Side-chain choices for an antibody against the NEAT domain of Listeria hemin/hemoglobin-binding protein 1

The target is the NEAT domain of hemin/hemoglobin-binding protein 1 from Listeria monocytogenes serovar 1/2a: LKDGTYSVDYTVIQGDSDSASMANDYFDKPATVTVNGGKSTVSLQVNHSKWITGLWVEGNAVSVTSKNASSDTRKVSFPVSTLSNPVNAKIKVDIDDDDLNYHHEYQIKLRFDEGSAKAL

The starting binder is an antibody Fv: VH: QVQLQESGPGLVKPSQTLSLTCSFSGFSLTDDTTGVGWIRQPSGKGLEWLAHIYLDGYTAYNPSLKSRLTISKDTSKNQVSLKITSVTAADTAVYFCARELIFRRTLDSWGQGTLVTVSS VL: DIQMTQSTSSLSASVGDRVTITCRASQSIRNDLNWYQQKPGKAVKLLIYWVSKLQSGVPSRFSGSGSGTDYTLTISSLQQEDFATYFCQQYEGSLWTFGQGTKLEIK

Folding the sequences together gives this model.
């Protein structure tokens, strides 16, 4: 992709297969991708923000760019090394409610559909 | 295929203890991704959540009824039981059990329900 | 306690109609909202979770929307099999609550 800002579809898949992850539901679509000097930066929104206690892409914690407490969402931004192959990531989900003790880390990949890119 | 089925006494006299059993198949309470809950519906009225039970015996109860409710499980039999003490006519309802998917907080599979009538 | 109100208890419509069912929370529930369908003699069925996400196996004519305190379930072209009672349910609070239900009657 040439320099610019794009809307790009994506799917969150399991770390060890091409099947969608349970975590895919937490990621709102599409993503915004900014290409500058051949470097790609992704911005996207996650839902159930109160439950998502960690998100790392290619080993680095994502930047939180905004939060909306009333909708329980936040926007995050992170660089990616490529849009043409799945990108390694990890998400931590913690749900503590009425002595419920749900704590999971999921190894995932972000699979971008580069052919869906629309200039903005 | 996930299935749940309720069984109960049909008729209970006031002041007695109501005992219900949920038998299920197609999943188990051996991991921390699911729970089983009880919901009731008085004739011609809405749904009222009663209780949930999770792996390792974690429980949640409707606070207005908590002093009269006990939920328990037998993991080896794939059964969950609910007891309601000191019943009155207000406890006359159809009782449902349902599976919760914790990562969505959804009741994604329900039994057909069993009618319990509290009458002298 | 968070109360869920479905102000219309019964609604009549014809096959092919667009139907909207509303649900109002007594306080903001931050999109922690599911929709269920109940038919006589059948198990209750999850339709929509997280306001607008369609449960697997649910026809695409069902959709959900809303935010804050006001939520809607829409059936874009009513079918004969959609005769049922529809309930919203919130999980924002520790006490899960359901709306009182909207019975959809088909003429």
């Amino acid at each position: 992709l040439k320099d610019g800002t794009y809307s790009v579809d994506y799917t969150v898949i399991q770390g060890d297969s091409d099947s969608a992850s349970m975590a895919n539901d937490y990621f709102d679509k599409p993503a915004t991708v900014t290409v500058n000097g051949g470097k790609s930066t992704v911005s996207l929104q996650v839902n159930h923000s109160k439950w998502i206690t960690g998100l790392w892409v290619e080993g680095n914690a994502v930047s939180v760019t905004s939060k909306n407490a009333s909708s329980d969402t936040r926007k995050v931004s992170f660089p990616v090394s490529t849009l043409s192959n799945p990108v390694n990531a990890k998400i931590k989900v913690d749900i503590d409610d009425d002595d419920l003790n749900y704590h999971h880390e999921y190894q995932i990949k972000l699979r971008f559909d580069e052919g869906s890119a629309k200039a903005l | 295929q996930v299935q749940l089925q309720e069984s109960g006494p049909g008729l209970v006299k006031p002041s007695q203890t109501l005992s219900l059993t949920c038998s299920f198949s197609g999943f188990s309470l051996t991991d921390d991704t699911t729970g089983v809950g009880w919901i009731r519906q008085p004739s011609g009225k809405g749904l009222e959540w009663l209780a949930h039970i999770y792996l390792d015996g974690y429980t949640a109860y409707n606070p207005s009824l908590k002093s009269r409710l006990t939920i328990s499980k037998d993991t080896s039999k794939n059964q969950v039981s609910l007891k309601i003490t000191s019943v009155t006519a207000a406890d006359t309802a159809v009782y449902f059990c349902a599976r919760e998917l914790i990562f969505r907080r959804t009741l994604d599979s329900w039994g057909q329900g069993t009618l319990v009538t509290v009458s002298s | 306690d968070i109360q869920m109100t479905q102000s219309t208890s019964s609604l009549s419509a014809s096959v092919g109609d667009r139907v909207t069912i509303t649900c109002r929370a007594s306080q903001s529930i931050r999109n922690d909202l599911n929709w269920y369908q109940q038919k006589p003699g059948k198990a209750v069925k999850l339709l929509i979770y997280w306001v607008s996400k369609l449960q697997s196996g649910v026809p695409s004519r069902f959709s959900g929307s809303g935010s804050g305190t006001d939520y809607t379930l829409t059936i874009s072209s009513l079918q004969q099999e959609d005769f049922a009672t529809y309930f919203c349910q919130q999980y924002e609070g520790s006490l899960w609550t359901f709306g009182q239900g909207t019975k959809l009657e088909i003429k």

Binder residues carry the prefix H: or L: for the heavy or light chain, and target residues have none. Numbering is sequential along each chain. All structures and outcomes here are computed predictions, untested by experiment.

At the site, CDR-H3 lays H:F103 against M22 and H:I102 against L100 and Y102, while H:R104 and H:R105 form salt bridges with D25 and D97. CDR-H2 covers D99 to N101. The light chain meets N47, H48, K50, W51 and the stretch from S70 to D72. Each variant is built on the template, meaning the best design so far.

The first variant combines L:S28Y with L:Y49Q and ranks far lower than the start. In CDR-L1, the new tyrosine rests on S70 and hydrogen-bonds to its backbone, where serine only grazed it. In the framework, glutamine gives up the packing and hydrogen bond that L:Y49 had with D25. Either mutation could be responsible, and neither is kept.

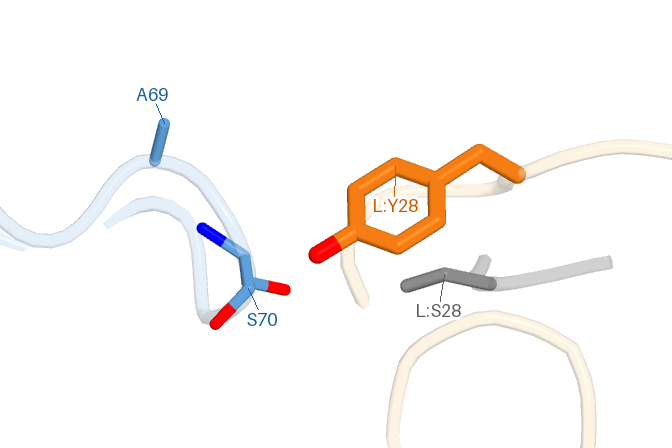
L:S28Y beside A69 and S70, with the old side chain in gray, the new one in orange and target residues in blue. These views use one predicted model apiece and draw its polar contacts as dashes; the text goes by what most predictions agree on, which may be fewer bonds.

Pairing L:D32Y with L:Y49H is predicted to improve binding. The CDR-L1 aspartate had a salt bridge with K50 but sat near the like charge of D72. Tyrosine instead hydrogen-bonds to D72 and lies against H48 and W51, while nearby L:R30 gains a salt bridge to D72. The smaller ring of L:H49 keeps the hydrogen bond to D25 without the packing, and L:K53 now pairs with D28. This variant becomes the template.

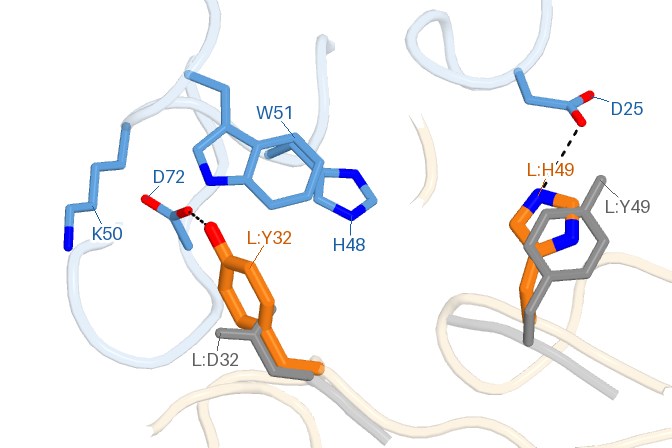
L:D32Y and L:Y49H with target residues D25, H48, K50, W51 and D72.

With H:D32E and L:R30K, the ranking hardly moves, so the template stays. Both mutations preserve charge. The longer acid in CDR-H1 trades a hydrogen bond to H104 for packing, and the lysine in CDR-L1 stays on S70 but loses the salt bridge to D72. Neither polar contact appears essential.

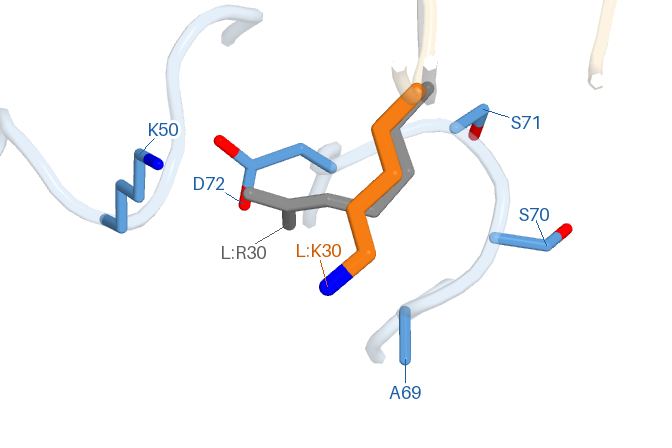
L:R30K near K50 and the target segment from A69 to D72.

On its own, L:W50S is predicted to impair binding. The CDR-L2 tryptophan covers N47 and H48, whereas serine scarcely reaches H48. Hydrogen bonds from L:N31 to the S71 backbone and from L:H49 to D25 also disappear. The broad indole probably both buries surface and steadies its neighbors, and it is retained.

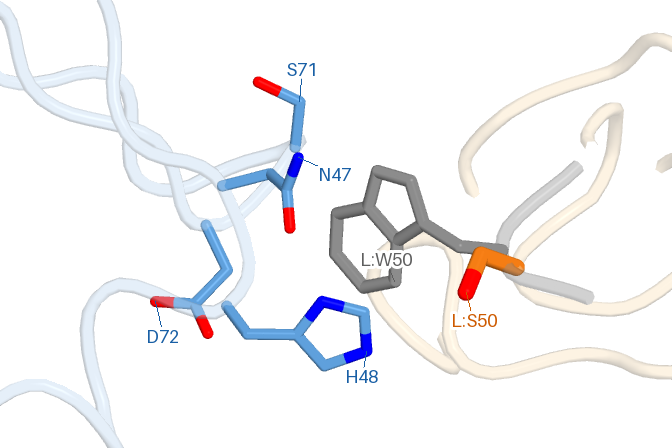
L:W50S with target residues N47, H48, S71 and D72.

The reversion L:Y32D ranks about level with the template. Aspartate recovers the salt bridge with K50, gives up the ring's contacts and again sits near D72, which loses its pairing with L:R30. This variant differs from the start only by L:Y49H, suggesting that histidine supplies much of the earlier gain. The template keeps L:Y32.

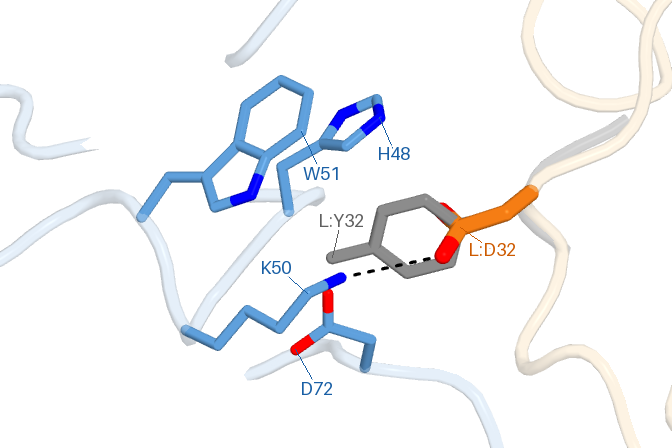
L:Y32D among target residues H48, K50, W51 and D72.

For H:F103M, in CDR-H3, the predicted effect is slightly positive. Phenylalanine touches M22 and Y102. Methionine keeps both, along with the backbone hydrogen bond to Y26, and also nestles against A23, Y26 and Y106. A flexible nonpolar chain may fit this tyrosine-lined pocket a little better than a rigid ring does. The mutation joins the template.

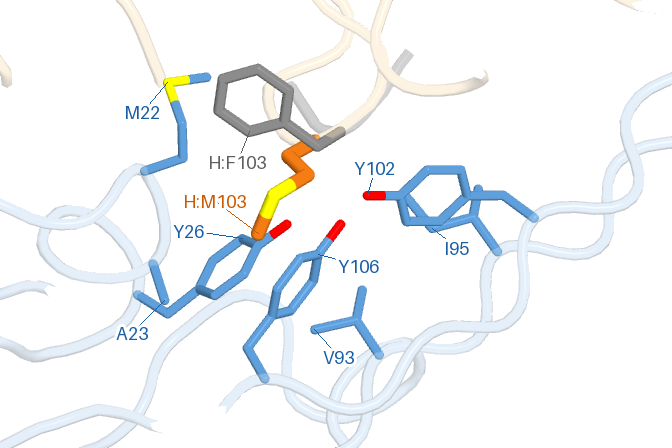
H:F103M with target residues M22, A23, Y26, Y102 and Y106.

Together, H:Y58N and L:R30T leave predicted binding essentially unchanged. In CDR-H2, tyrosine lay across D99 and N101, while asparagine stays on D99 and hydrogen-bonds to its backbone. Threonine still touches S70, but sheds both arginine's attraction to D72 and its repulsion from K50, effects that may offset each other. Neither mutation is carried forward.

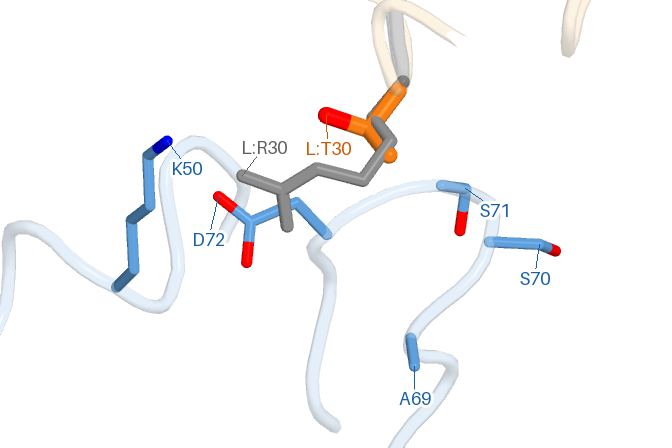
L:R30T with target residues K50, S70 and D72.

The variant with H:A60H and L:R30Y also ranks alongside the template. Histidine in CDR-H2 reaches far enough to hydrogen-bond to D99, which alanine only brushed. Tyrosine settles on A69 and S70, leaving D72. Elsewhere, H:R105 slips off L100 and L:N31 loses its hydrogen bond to S71. The new contacts bring no net gain, and the template stands.

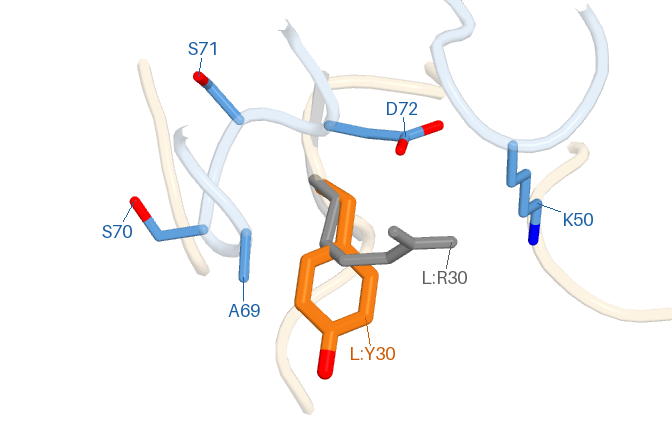
L:R30Y with target residues K50, A69, S70 and D72.

The predicted effect of H:M103L is neutral. Leucine holds on to M22, Y102, Y106 and the backbone hydrogen bond to Y26, and touches V93 in place of packing against A23 and Y26. The pocket thus seems to accept another aliphatic shape of similar size. Methionine remains in the template.

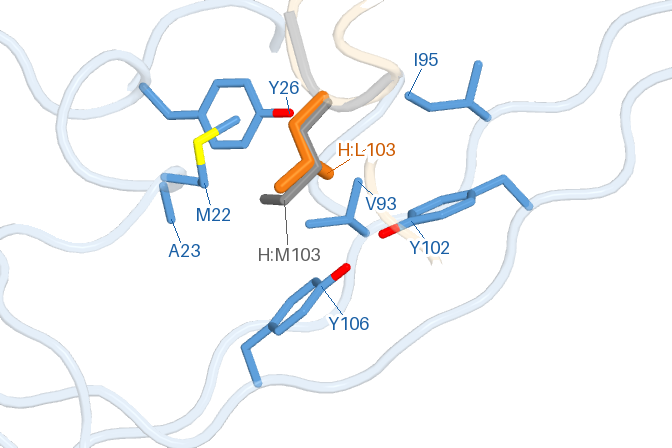
H:M103L with target residues M22, A23, Y26, V93, Y102 and Y106.

Combining H:Y58Q with L:L95P is predicted to boost binding slightly. Glutamine replaces tyrosine's packing against D99 and N101 with a hydrogen bond to the N101 backbone. In CDR-L3, neither leucine nor proline makes lasting contact with the target, though proline might stiffen the loop. Their contributions cannot be separated, and both enter the template.

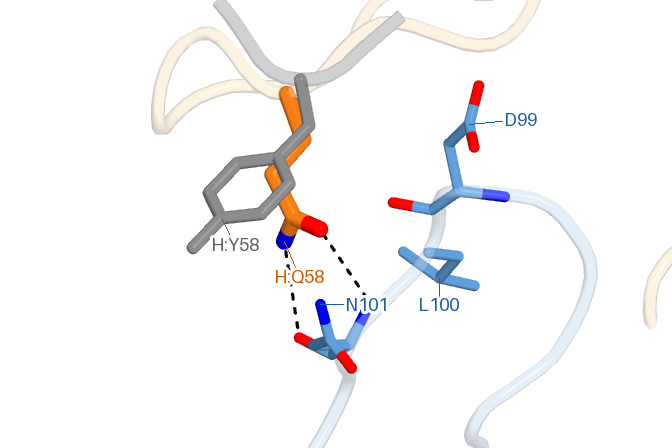
H:Y58Q beside target residues D99, L100 and N101.

A variant carrying H:M103V and L:W50Y is far inferior by the score and is set aside. Valine keeps most of methionine's contacts but misses A23, while H:R104 and H:R105 lose their packing against M22 and L100. Tyrosine still covers N47 and H48 and adds a hydrogen bond to the S71 backbone. Shrinking both side chains may loosen the fit, but the contacts do not readily explain so large a drop.

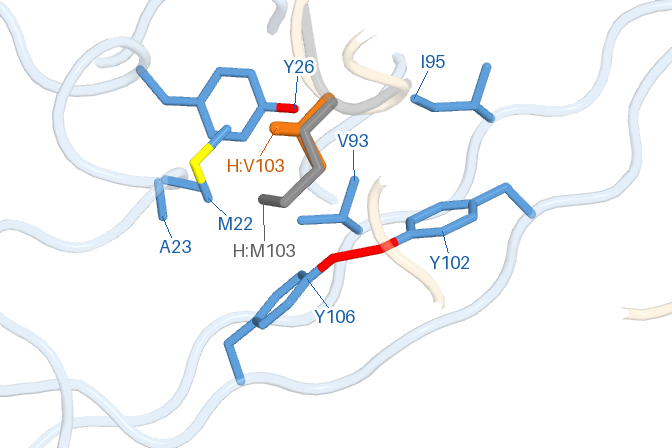
H:M103V with target residues M22, A23, Y26, Y102 and Y106.

H:M103I makes no appreciable difference to the ranking, and methionine stays. Isoleucine retains M22, Y102, Y106 and the backbone hydrogen bond, without packing against A23 or Y26. Like valine, it branches at the beta carbon, so neither branching nor the loss of A23 is likely by itself to explain the previous result.

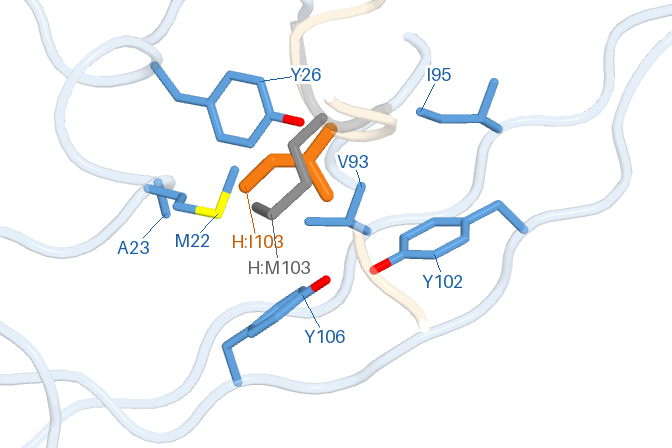
H:M103I among target residues M22, A23, Y26, Y102 and Y106.

When H:D32N accompanies L:H49S, predicted binding holds steady, and neither is adopted. Asparagine keeps the hydrogen bond to H104, leans on that ring and adds a backbone hydrogen bond with Y102. In this template L:H49 only skims D25 and H48, and serine has no stable contact at all. Contact from this position to D25 therefore looks dispensable, which cautions against blaming the first variant's drop on its loss.

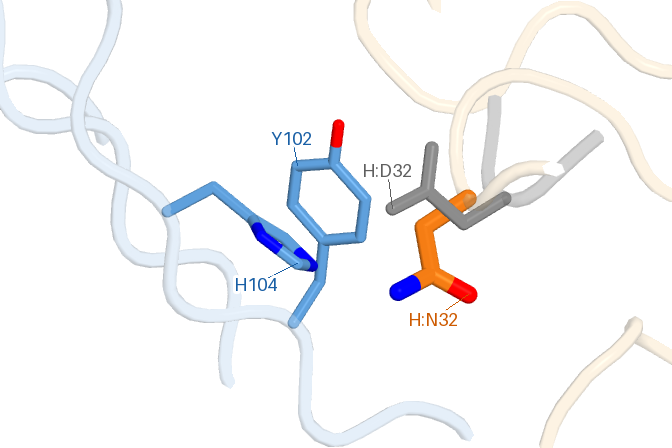
H:D32N beside target residues Y102 and H104.

H:T33Y with L:R30W is predicted to diminish binding sharply. In CDR-H1, threonine sat at the fringe of Y102 and Y106, whereas tyrosine reaches M22. Tryptophan keeps S70 but cannot form the salt bridge to D72, and L:N31 loses its hydrogen bond to S71. The variant containing L:R30Y tolerates those same losses, so crowding by one of the new rings is a plausible but unproven cause. The template is unchanged.

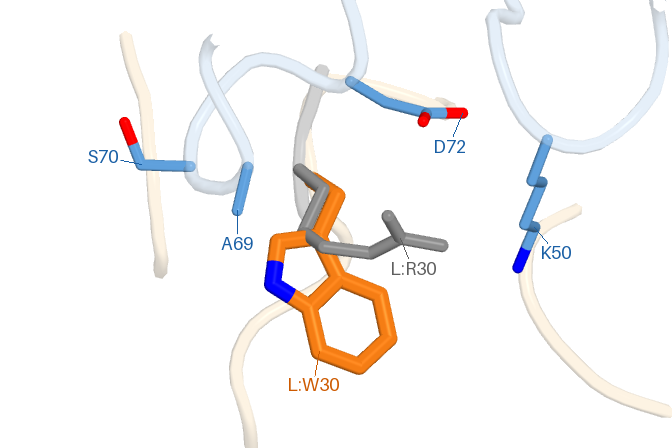
L:R30W with target residues K50, A69, S70 and D72.

Taken alone, H:D32N ranks about the same as the template and is not kept. It again preserves the hydrogen bond to H104, with added packing there and a backbone hydrogen bond with Y102. The negative charge seems unnecessary, and the result implies that L:H49S is also close to neutral in the earlier pair.

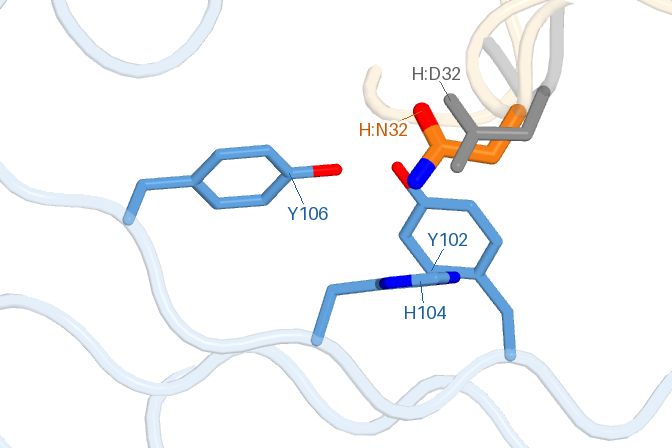
H:D32N with target residues Y102, H104 and Y106.

For L:Y32N with L:W50T, the predicted effect is negative, and both are dropped. Asparagine hydrogen-bonds to H48 but abandons tyrosine's spread over K50, W51 and D72. Threonine touches H48 without reaching N47, and the salt bridge from L:E92 to K50 is lost. Since L:W50S alone ranks lower and L:Y32D does not, removing the tryptophan is the likelier cause.

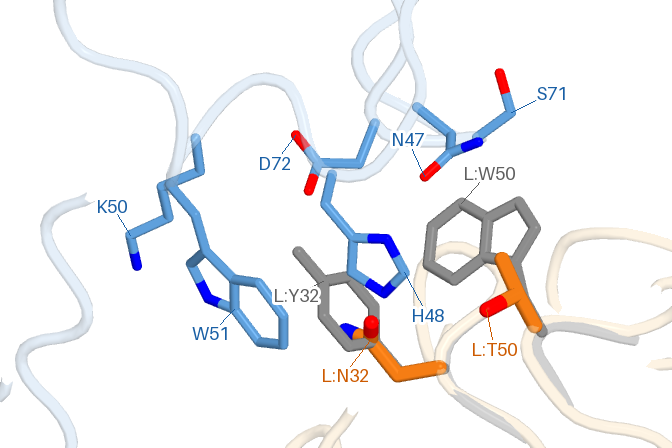
L:Y32N and L:W50T with target residues N47, H48, K50, W51, S71 and D72.

The best design carries H:Y58Q, H:F103M, L:D32Y, L:Y49H and L:L95P. It ranks far higher than the start, and its interface is predicted with confidence.

Its sequence is: VH: QVQLQESGPGLVKPSQTLSLTCSFSGFSLTDDTTGVGWIRQPSGKGLEWLAHIYLDGQTAYNPSLKSRLTISKDTSKNQVSLKITSVTAADTAVYFCARELIMRRTLDSWGQGTLVTVSS VL: DIQMTQSTSSLSASVGDRVTITCRASQSIRNYLNWYQQKPGKAVKLLIHWVSKLQSGVPSRFSGSGSGTDYTLTISSLQQEDFATYFCQQYEGSPWTFGQGTKLEIK

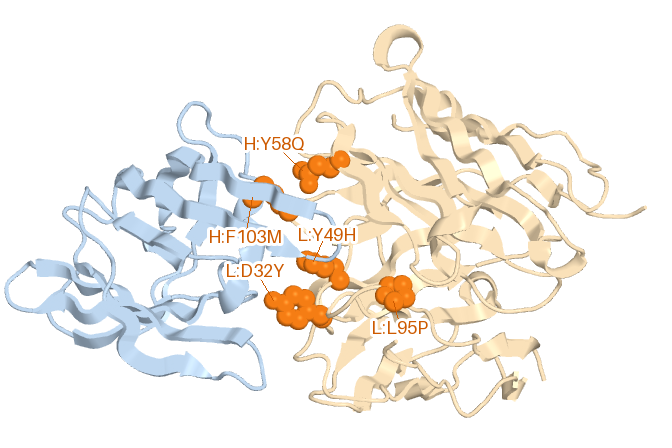
The whole final complex, with the target in pale blue, the binder in pale orange and side chains that differ from the start as orange spheres.

Against this target, the predictions favor a medium-sized aliphatic residue at H:103, among M22, Y102 and Y106. Methionine ranks slightly above phenylalanine, and leucine and isoleucine roughly match methionine. They also favor tryptophan at L:50, spanning N47 and H48. The final interface retains the salt bridges from H:R104 to D25 and H:R105 to D97, and the hydrogen bond from L:Y91 to H48, although no variant mutates these residues.

At L:49, histidine appears preferable to tyrosine, and serine is tolerated. L:32 accepts either a tyrosine that bonds to D72 or an aspartate that pairs with K50. Glutamine at H:58 and proline at L:95 are mildly favored as a pair. H:32 accepts an acid or an amide beside H104, and L:30 accommodates arginine, lysine, threonine or tyrosine in the combinations tried.

The predictions argue against small polar residues at L:50. They also strongly disfavor L:S28Y with L:Y49Q, H:M103V with L:W50Y, and H:T33Y with L:R30W. Each of these pairs makes new contacts with the target, so an added contact is not enough reason to keep a mutation.